Designing a minibinder against a DUF192 domain-containing protein

The surface our binder covers is mostly loop, with a short helix along one side. A tryptophan and nearby phenylalanines offer broad nonpolar faces, exposed backbone offers hydrogen bonds, and lysines and an arginine add positive charge. The structures and outcomes here all come from computer prediction, and real binding may differ.

Here is the target: MKLINKTKKKVISTKVIVRKKRYEIVLGLLLHKTRNYYIYDYLKWNKFGKKDAMLFKVRSKSGVHTWFMSFPISVFFLKGMKVVEKVKLMPFETYKPKDSYDCFVELDASKVNEINIGDKLEFR

And here is the starting binder, 94 residues with four helices: GKFSPKTLKKLLKIQAEALQSLDPDEPLSLKKIFKSLKSIAKKHGDDGKFVLSSFVDAAELYLEDDDDDDDDEEKEFMKELKEVRDSAKEVLAQ

A model of the two together, with the target as the first chain:
């Protein structure tokens, strides 16, 4: 699955991992797929590459956190595939968005300026 | 952020110690995560307690967002998270 910035006509990520459960927000990069529980995928995601993204398809007011993270990330909150808020987070931080969202996407911190508030995104 | 690069590196090493003690071949368990965080909190003084408190902060964000549409799996996770969060707060209060 790819992440595309339609406004800028640019491919942002070629390796999007989708999370659909609210508890996956808490567990973040520690998730590893098993029969009943995700076991952490620590080694795979501890080094968020430039092609990596994690899409959280959850209807929530929940904030995001970086307590398991060993590197900074950029986070983009979406309504109808339009970016309504963005933030860069260091490890050991929490952030609560000002408004509700339909989903959010996490990318490496170096990507924070490749996507602006108001941009339209696409996942295909 | 709120930490110098030196302090952040030290906290990340403590976090890595906690995560490396988890068995990657076992199912992820909130109780096992807490047991590991409790161990580093006792071993590393205030720095270890901070790493445990950061987990508590993440848990509080999830627990604030109570959703009646949660399925049984989400509800069971929330129950376990509440228990672990309460136990973590007791350790931090010591």
């Amino acid at each position: 699955m790819k992440l595309i910035n339609k406004t800028k006509k640019k491919v942002i990520s070629t390796k999007v991992i989708v999370r659909k459960k609210r508890y996956e927000i808490v567990l973040g990069l520690l998730l590893h797929k098993t029969r009943n529980y995700y076991i952490y995928d620590y080694l795979k995601w501890n080094k968020f590459g430039k092609k990596d993204a994690m899409l959280f398809k959850v209807r929530s007011k929940s904030g995001v956190h970086t307590w398991f993270m060993s590197f900074p990330i950029s986070v983009f909150f979406l309504k109808g595939m339009k970016v309504v808020e963005k933030v860069k987070l260091m490890p050991f931080e929490t952030y609560k968005p000002k408004d509700s969202y339909d989903c959010f996407v996490e990318l490496d911190a170096s990507k924070v300026n490749e996507i602006n508030i108001g941009d339209k995104l696409e996942f295909r | 952020g709120k930490f110098s690069p030196k302090t952040l590196k030290k906290l990340l090493k403590i976090q890595a110690e906690a995560l490396q003690s988890l068995d990657p071949d076992e199912p992820l368990s909130l109780k096992k995560i807490f047991k590991s965080l409790k161990s580093i909190a006792k071993k590393h003084g205030d720095d270890g307690k901070f790493v445990l408190s950061s987990f508590v902060d993440a848990a509080e964000l999830y627990l604030e967002d109570d959703d009646d549409d949660d399925d049984d799996e989400e509800k069971e996770f929330m129950k376990e998270l509440k228990e672990v969060r309460d136990s973590a707060k007791e350790v931090l209060a010591q």

At the outset, binder helix 1 lies against target Pro91 and Phe92, helix 3 runs past target Trp67 and His65, and an acidic loop and helix 4 meet target Lys21, Arg22 and Tyr23. Every change is made in the binder, and each round is compared with the best design so far, the parent sequence.

Round 1. Looking at Pro24 to Ile, the predicted binding verdict is neutral. The loop proline has no steady partner, while isoleucine reaches target Ile39. Elsewhere, binder Glu73 loses its salt bridge to target Lys21, so gain and loss may cancel. We keep the parent sequence.

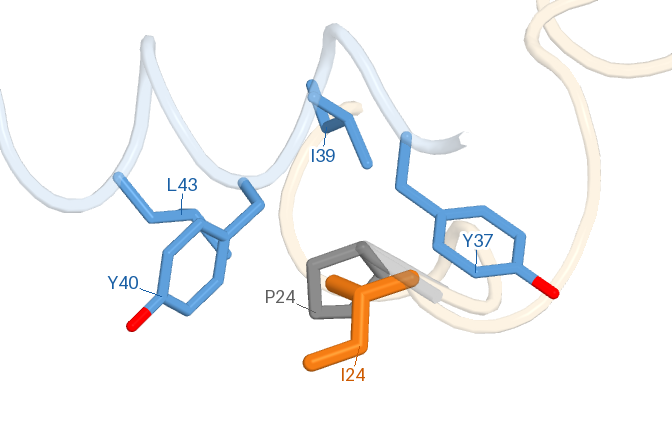
Pro24 to Ile near target Tyr37, Ile39, Tyr40 and Leu43, with the old side chain gray, the new one orange and target residues blue. Throughout, dashed lines are the polar contacts of just the one model drawn; only those that persist from model to model count as bonds in the text.

Round 2. There is reason to expect that Tyr62 to Asp makes binding stronger. On helix 3, tyrosine rests against target Arg22, Tyr23 and Val26. Aspartate keeps only Val26 of these but hydrogen-bonds to target His65, and binder Leu61 gains contact with target Ser62, His65 and Lys96. A small polar side chain probably lets the helix settle more closely. This becomes the parent sequence.

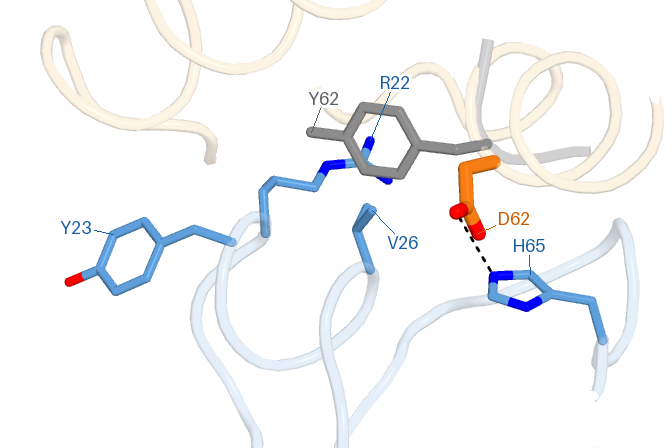
Tyr62 to Asp with target Arg22, Tyr23, Val26 and His65.

Round 3. Changing Asp25 to Glu and Asp62 to Tyr is predicted to destabilize the complex. Position 25 has no steady partner either way. Tyrosine reaches the backbone of target Ile25 but gives up the hydrogen bond to target His65, and binder Leu61 loses target His65 and Thr94. Given round 2, tyrosine is the likely cause. We carry neither forward.

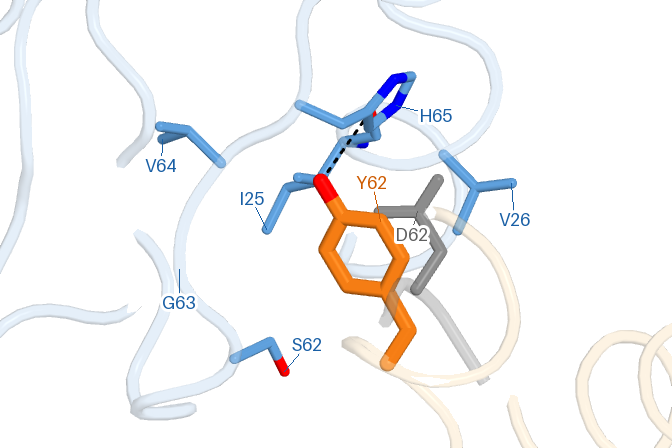
Asp62 to Tyr with target Ile25, Val26, Ser62 and His65.

Round 4. For Leu37 to Ile with Glu74 to Phe, the computed verdict on binding is unfavorable. Either side chain at 37, on helix 2, touches target Trp67. On helix 4, phenylalanine lies against target Arg22 and Tyr23 but cannot make glutamate's hydrogen bond to the Arg22 backbone, and binder Asp71 loses its salt bridge to target Lys21. This basic patch may prefer an acid, though the changes are not separated. Both are dropped.

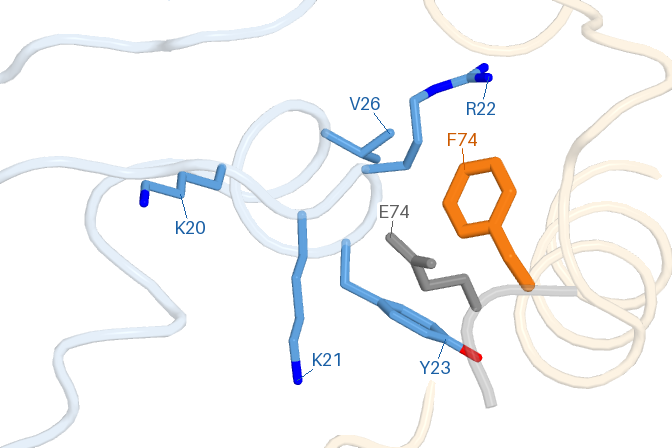
Glu74 to Phe with target Lys21, Arg22 and Tyr23.

Round 5. We can expect Glu26 to Arg, Asp62 to Phe and Glu73 to Asp together to weaken binding. Position 26 stays clear of the target, and the shortened acid at 73 no longer reaches target Tyr23. Phenylalanine touches target Ile25, Val26 and His65 without a hydrogen bond. As in round 3, binder Ala58 loses target Trp67, suggesting that a ring at 62 disturbs helix 3. The parent sequence stays.

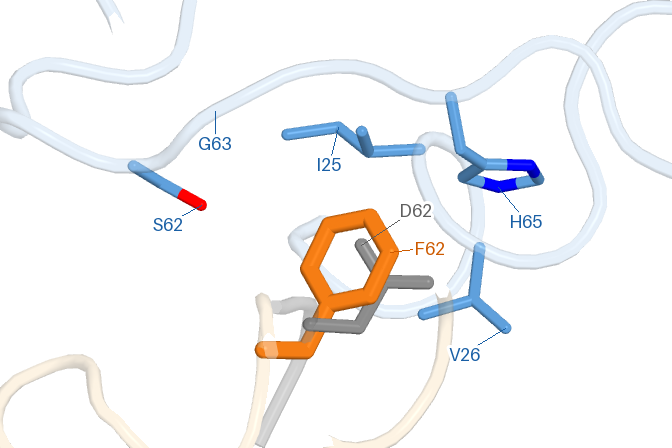
Asp62 to Phe with target Ile25, Val26 and His65.

Round 6. The modelled outcome of Gln15 to Lys, Pro24 to Ser and Leu61 to Val is a more stable complex. On helix 1, glutamine touches only target Phe92. Lysine adds target Tyr42 and Trp67 and hydrogen-bonds to the backbone of Trp67 and Met69, pairing a long nonpolar stem with a donor tip. Serine meets target Ile39, while valine retains a smaller footprint on target Gly63, Val64 and Thr94. No change can claim sole credit, and all three go forward.

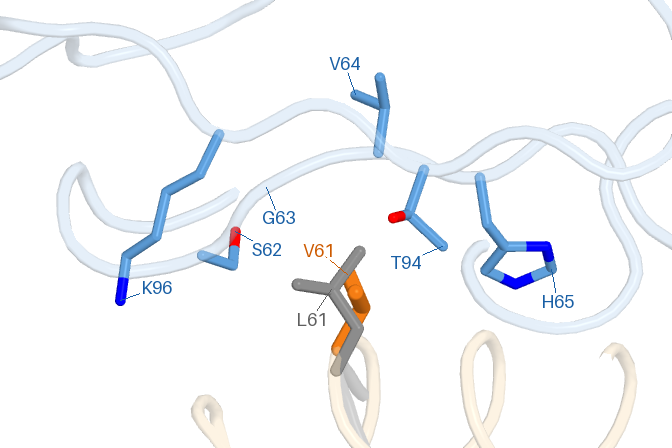
Leu61 to Val with target Gly63, Val64, His65, Thr94 and Lys96.

Round 7. Looking at Ser24 to Pro with Asp65 to Phe, the predicted verdict is favorable. The restored proline touches target Tyr40. In the loop after helix 3, aspartate mainly hydrogen-bonds to target Arg22 and Ser62, whereas phenylalanine fits among Arg22, Ile25, Val58, Ser60 and Ser62. Burying a ring in this partly nonpolar hollow plausibly helps, although the proline may contribute. Both join the parent sequence.

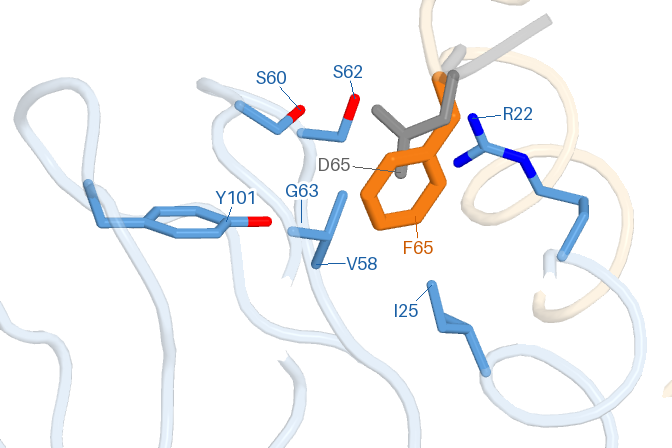
Asp65 to Phe with target Arg22, Ile25, Val58, Ser60 and Ser62.

Round 8. There is reason to expect that Leu8 to Ile and Leu12 to Ile make binding neither stronger nor weaker. On helix 1, position 8 keeps target Pro91 but loses Phe92, while position 12 keeps target Ser70, Pro91 and Phe92. This nonpolar patch seems to accept either shape. The leucines stay.

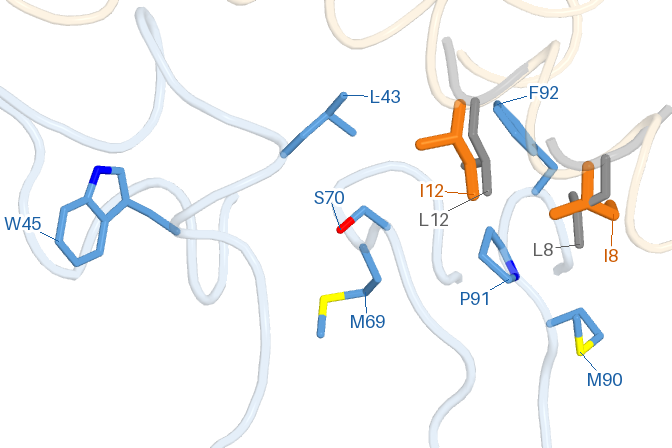
Leu8 to Ile and Leu12 to Ile with target Ser70, Pro91 and Phe92.

Round 9. Leu28 to Arg is predicted to leave the complex about as stable as before. This loop leucine touches target Leu27 and Leu30; arginine touches target Tyr23, Leu27 and Leu31. Its long stem can apparently stand in for leucine, and we do not adopt it.

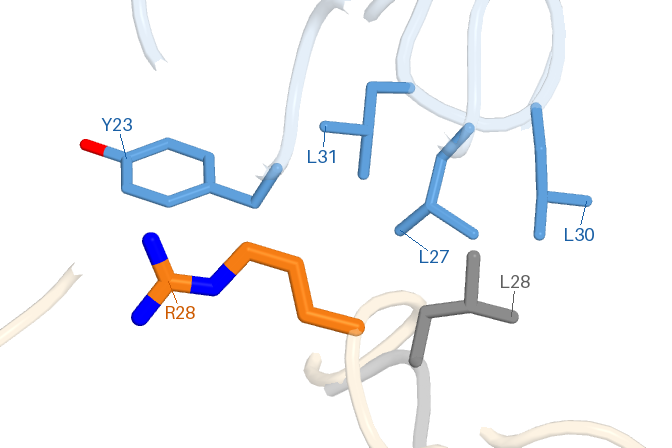
Leu28 to Arg with target Tyr23, Leu27, Leu30 and Leu31.

Round 10. For Leu37 to Tyr, Phe55 to Leu and Phe65 to Pro, the computed binding verdict is strongly unfavorable. Positions 37 and 55 still touch target Trp67, but binder Val51 and Ser54 lose their hydrogen bonds to it. Proline, with neither an aromatic ring nor a backbone NH, loses every steady contact Phe65 makes. Either site could be responsible, and all three changes are discarded.

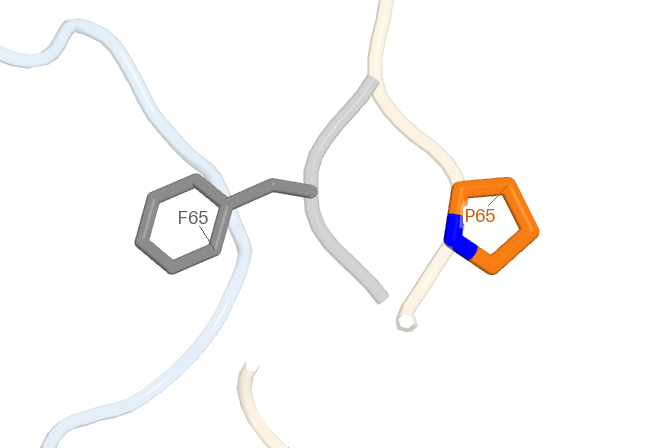
Phe65 to Pro, with the old binder laid onto the new pose and no target residue near enough to draw.

Round 11. We expect Glu74 to Asp with Glu76 to Lys to make little difference to binding. Aspartate keeps the hydrogen bond to the backbone of target Arg22 and adds a salt bridge to target Lys21, so either acid seems to suit. Position 76 has no steady partner before or after. The parent sequence stands.

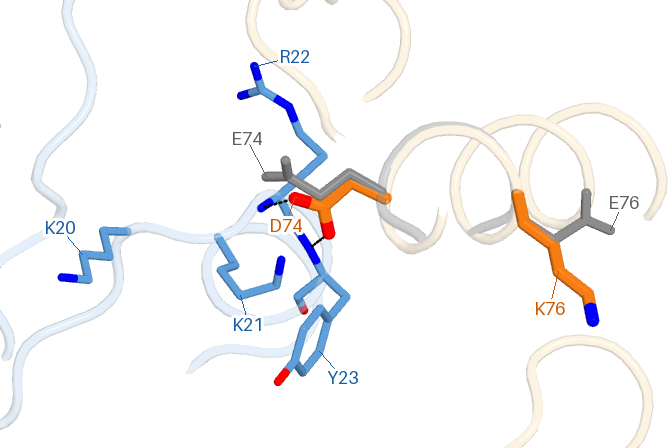
Glu74 to Asp and Glu76 to Lys near target Lys21, Arg22 and Tyr23.

Round 12. The modelled outcome of Leu37 to Val, Ala58 to Asp and Phe65 to Tyr is a greatly destabilized complex. Valine still touches target Trp67, and tyrosine keeps most of phenylalanine's partners. Aspartate hydrogen-bonds to target His65 and the backbone of Thr66 and Trp67, but puts a charge where alanine sits snugly on helix 3. Burying that charge may cost more than the bonds repay. None is kept.

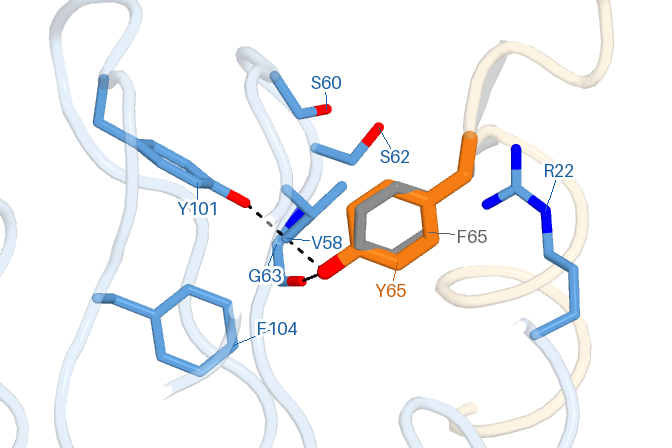
Phe65 to Tyr with target Arg22, Val58, Ser60, Ser62 and Gly63.

Round 13. Looking at Leu12 to Val, Phe55 to Leu and Met78 to Gln, the predicted verdict is unfavorable. The shorter valine loses target Phe92. Position 55 still meets target Trp67, and position 78 still meets target Arg22, though with a smaller and a more polar side chain respectively. The contacts do not single out a cause, and we keep the parent sequence.

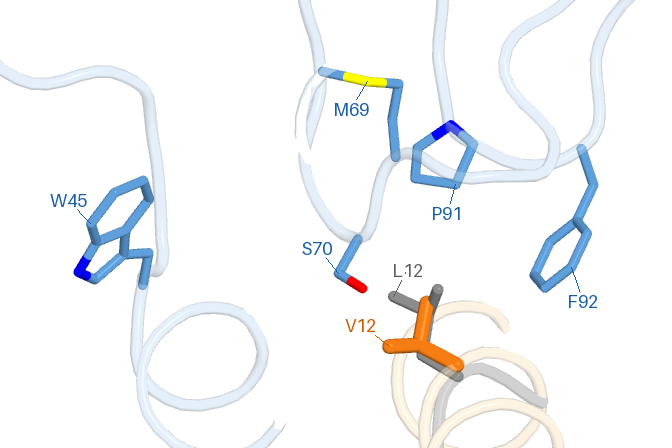
Leu12 to Val with target Ser70, Pro91 and Phe92.

Round 14. There is reason to expect that Leu12 to Val, Lys13 to Glu and Glu26 to Met leave binding much the same. Valine again loses target Phe92, while positions 13 and 26, previously without steady partners, just graze target Leu43 and Asn36. Valine thus seems tolerable, pointing suspicion in round 13 toward positions 55 and 78. Nothing goes forward.

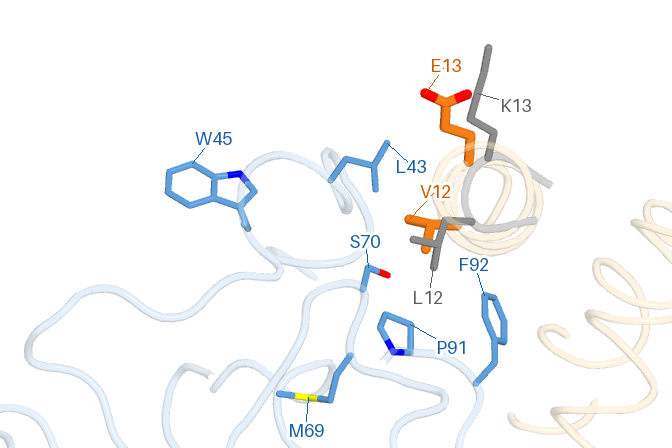
Leu12 to Val and Lys13 to Glu with target Leu43, Ser70, Pro91 and Phe92.

Round 15. Together, Leu11 to Glu, Asp57 to Glu and Phe77 to Tyr are predicted to destabilize the complex. Position 11 now sets a charge against target Phe92, and position 57 still only brushes target Thr94. Tyrosine at 77 keeps target Tyr23 and Val26 but loses Leu27. Added polarity at either nonpolar site could explain the result. All three are dropped.

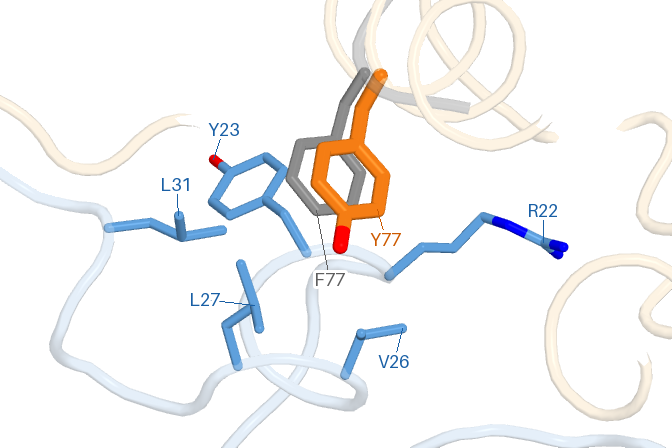
Phe77 to Tyr with target Tyr23, Val26 and Leu27.

Round 16. For Leu12 to Pro with Glu64 to Gln, the computed binding verdict is strongly unfavorable. Proline trades target Ser70, Pro91 and Phe92 for Trp45, and binder Leu8 loses its hold too, probably because proline distorts helix 1. Glutamine also forfeits the salt bridge to target Lys96. We keep neither.

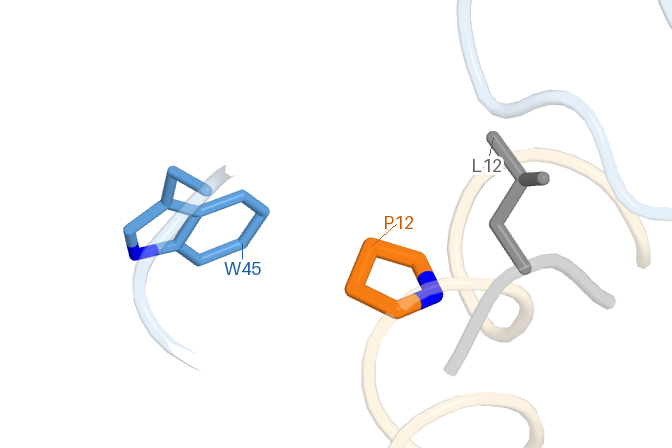
Leu12 to Pro near target Trp45, with the old binder laid onto the new pose.

Round 17. We expect Leu19 to Phe to make binding neither stronger nor weaker. This helix 1 leucine touches target Trp67, and the ring adds target Leu30, Tyr42, Trp45 and Phe68. The contacts do not explain why the wider reach earns nothing. Leucine stays.

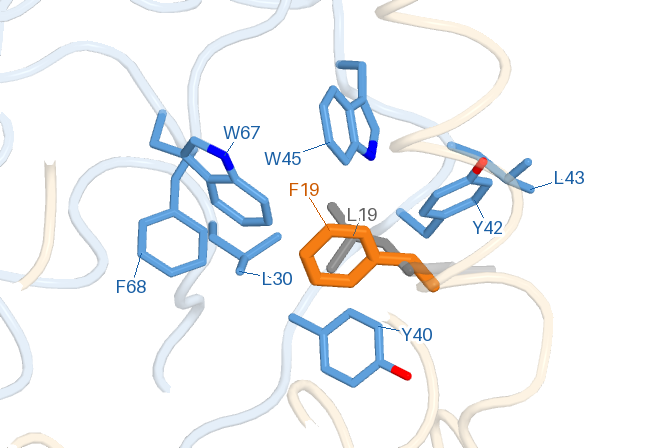
Leu19 to Phe with target Leu30, Tyr42, Trp45, Trp67 and Phe68.

Round 18. The modelled outcome of Leu30 to Val is an essentially unchanged complex. On helix 2, either side chain only skims target Leu27, so there is probably little to gain or lose. The parent sequence stands.

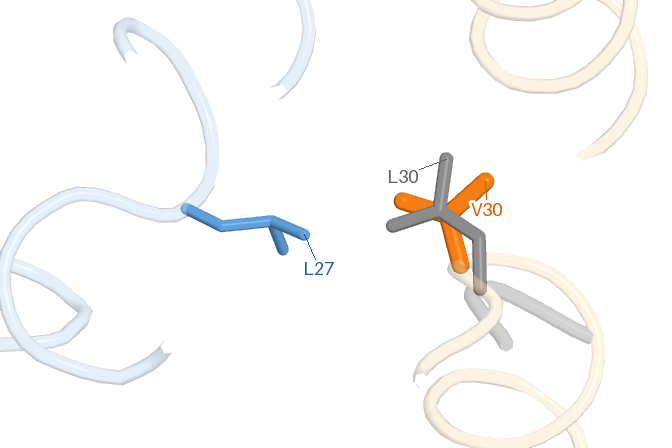
Leu30 to Val beside target Leu27.

Round 19. Looking at Lys13 to Arg, Ser54 to Arg and Phe65 to Tyr, the predicted verdict is neutral. Position 13 stays clear of the target. At 54, serine's hydrogen bond to target Trp67 gives way to one with the backbone of target Phe92. Tyrosine occupies the hollow and hydrogen-bonds to target Tyr101 and the Gly63 backbone. Its apparent tolerance suggests that the trouble in round 12 lies at 58 or 37. None is adopted.

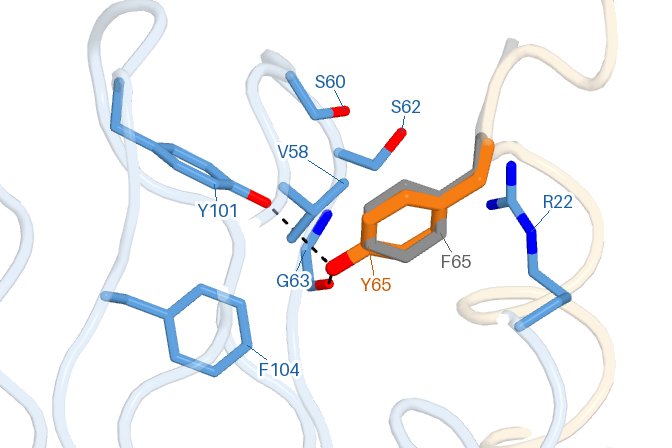
Phe65 to Tyr with target Arg22, Val58, Ser62, Gly63 and Tyr101.

The best design overall comes from round 7. It differs from the start by Gln15 to Lys, Leu61 to Val, Tyr62 to Asp and Asp65 to Phe, and is predicted to bind far better, with a confidently modelled interface.

Here is its sequence: GKFSPKTLKKLLKIKAEALQSLDPDEPLSLKKIFKSLKSIAKKHGDDGKFVLSSFVDAAEVDLEFDDDDDDDEEKEFMKELKEVRDSAKEVLAQ

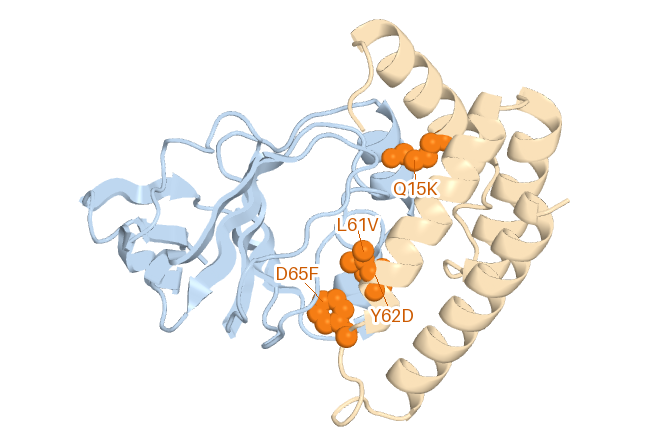
The final complex, with the target pale blue, the binder pale orange and side chains that differ from the start as orange spheres.

So what does this target want? Around target Pro91 and Phe92, the predictions favor an intact helix with nonpolar side chains at binder positions 8, 11 and 12, and Lys15 reaching the target backbone. Around target Trp67, they favor keeping binder Leu37, Phe55 and the small Ala58. Further along, they favor a compact Val61, Asp62 bonded to target His65, and an aromatic ring at 65 in the hollow by target Val58. Acids at binder 64 and 74 suit target Lys96 and the Lys21 and Arg22 patch, while binder Phe77 covers target Tyr23, Val26 and Leu27.

The predictions argue against a ring at binder position 62 and, less certainly because these changes come in groups, against proline at 12 or 65, charge at 11 or 58, and losing the acid at 74. They favor side chains matched to their surroundings, since extra contacts alone do not reliably improve predicted binding.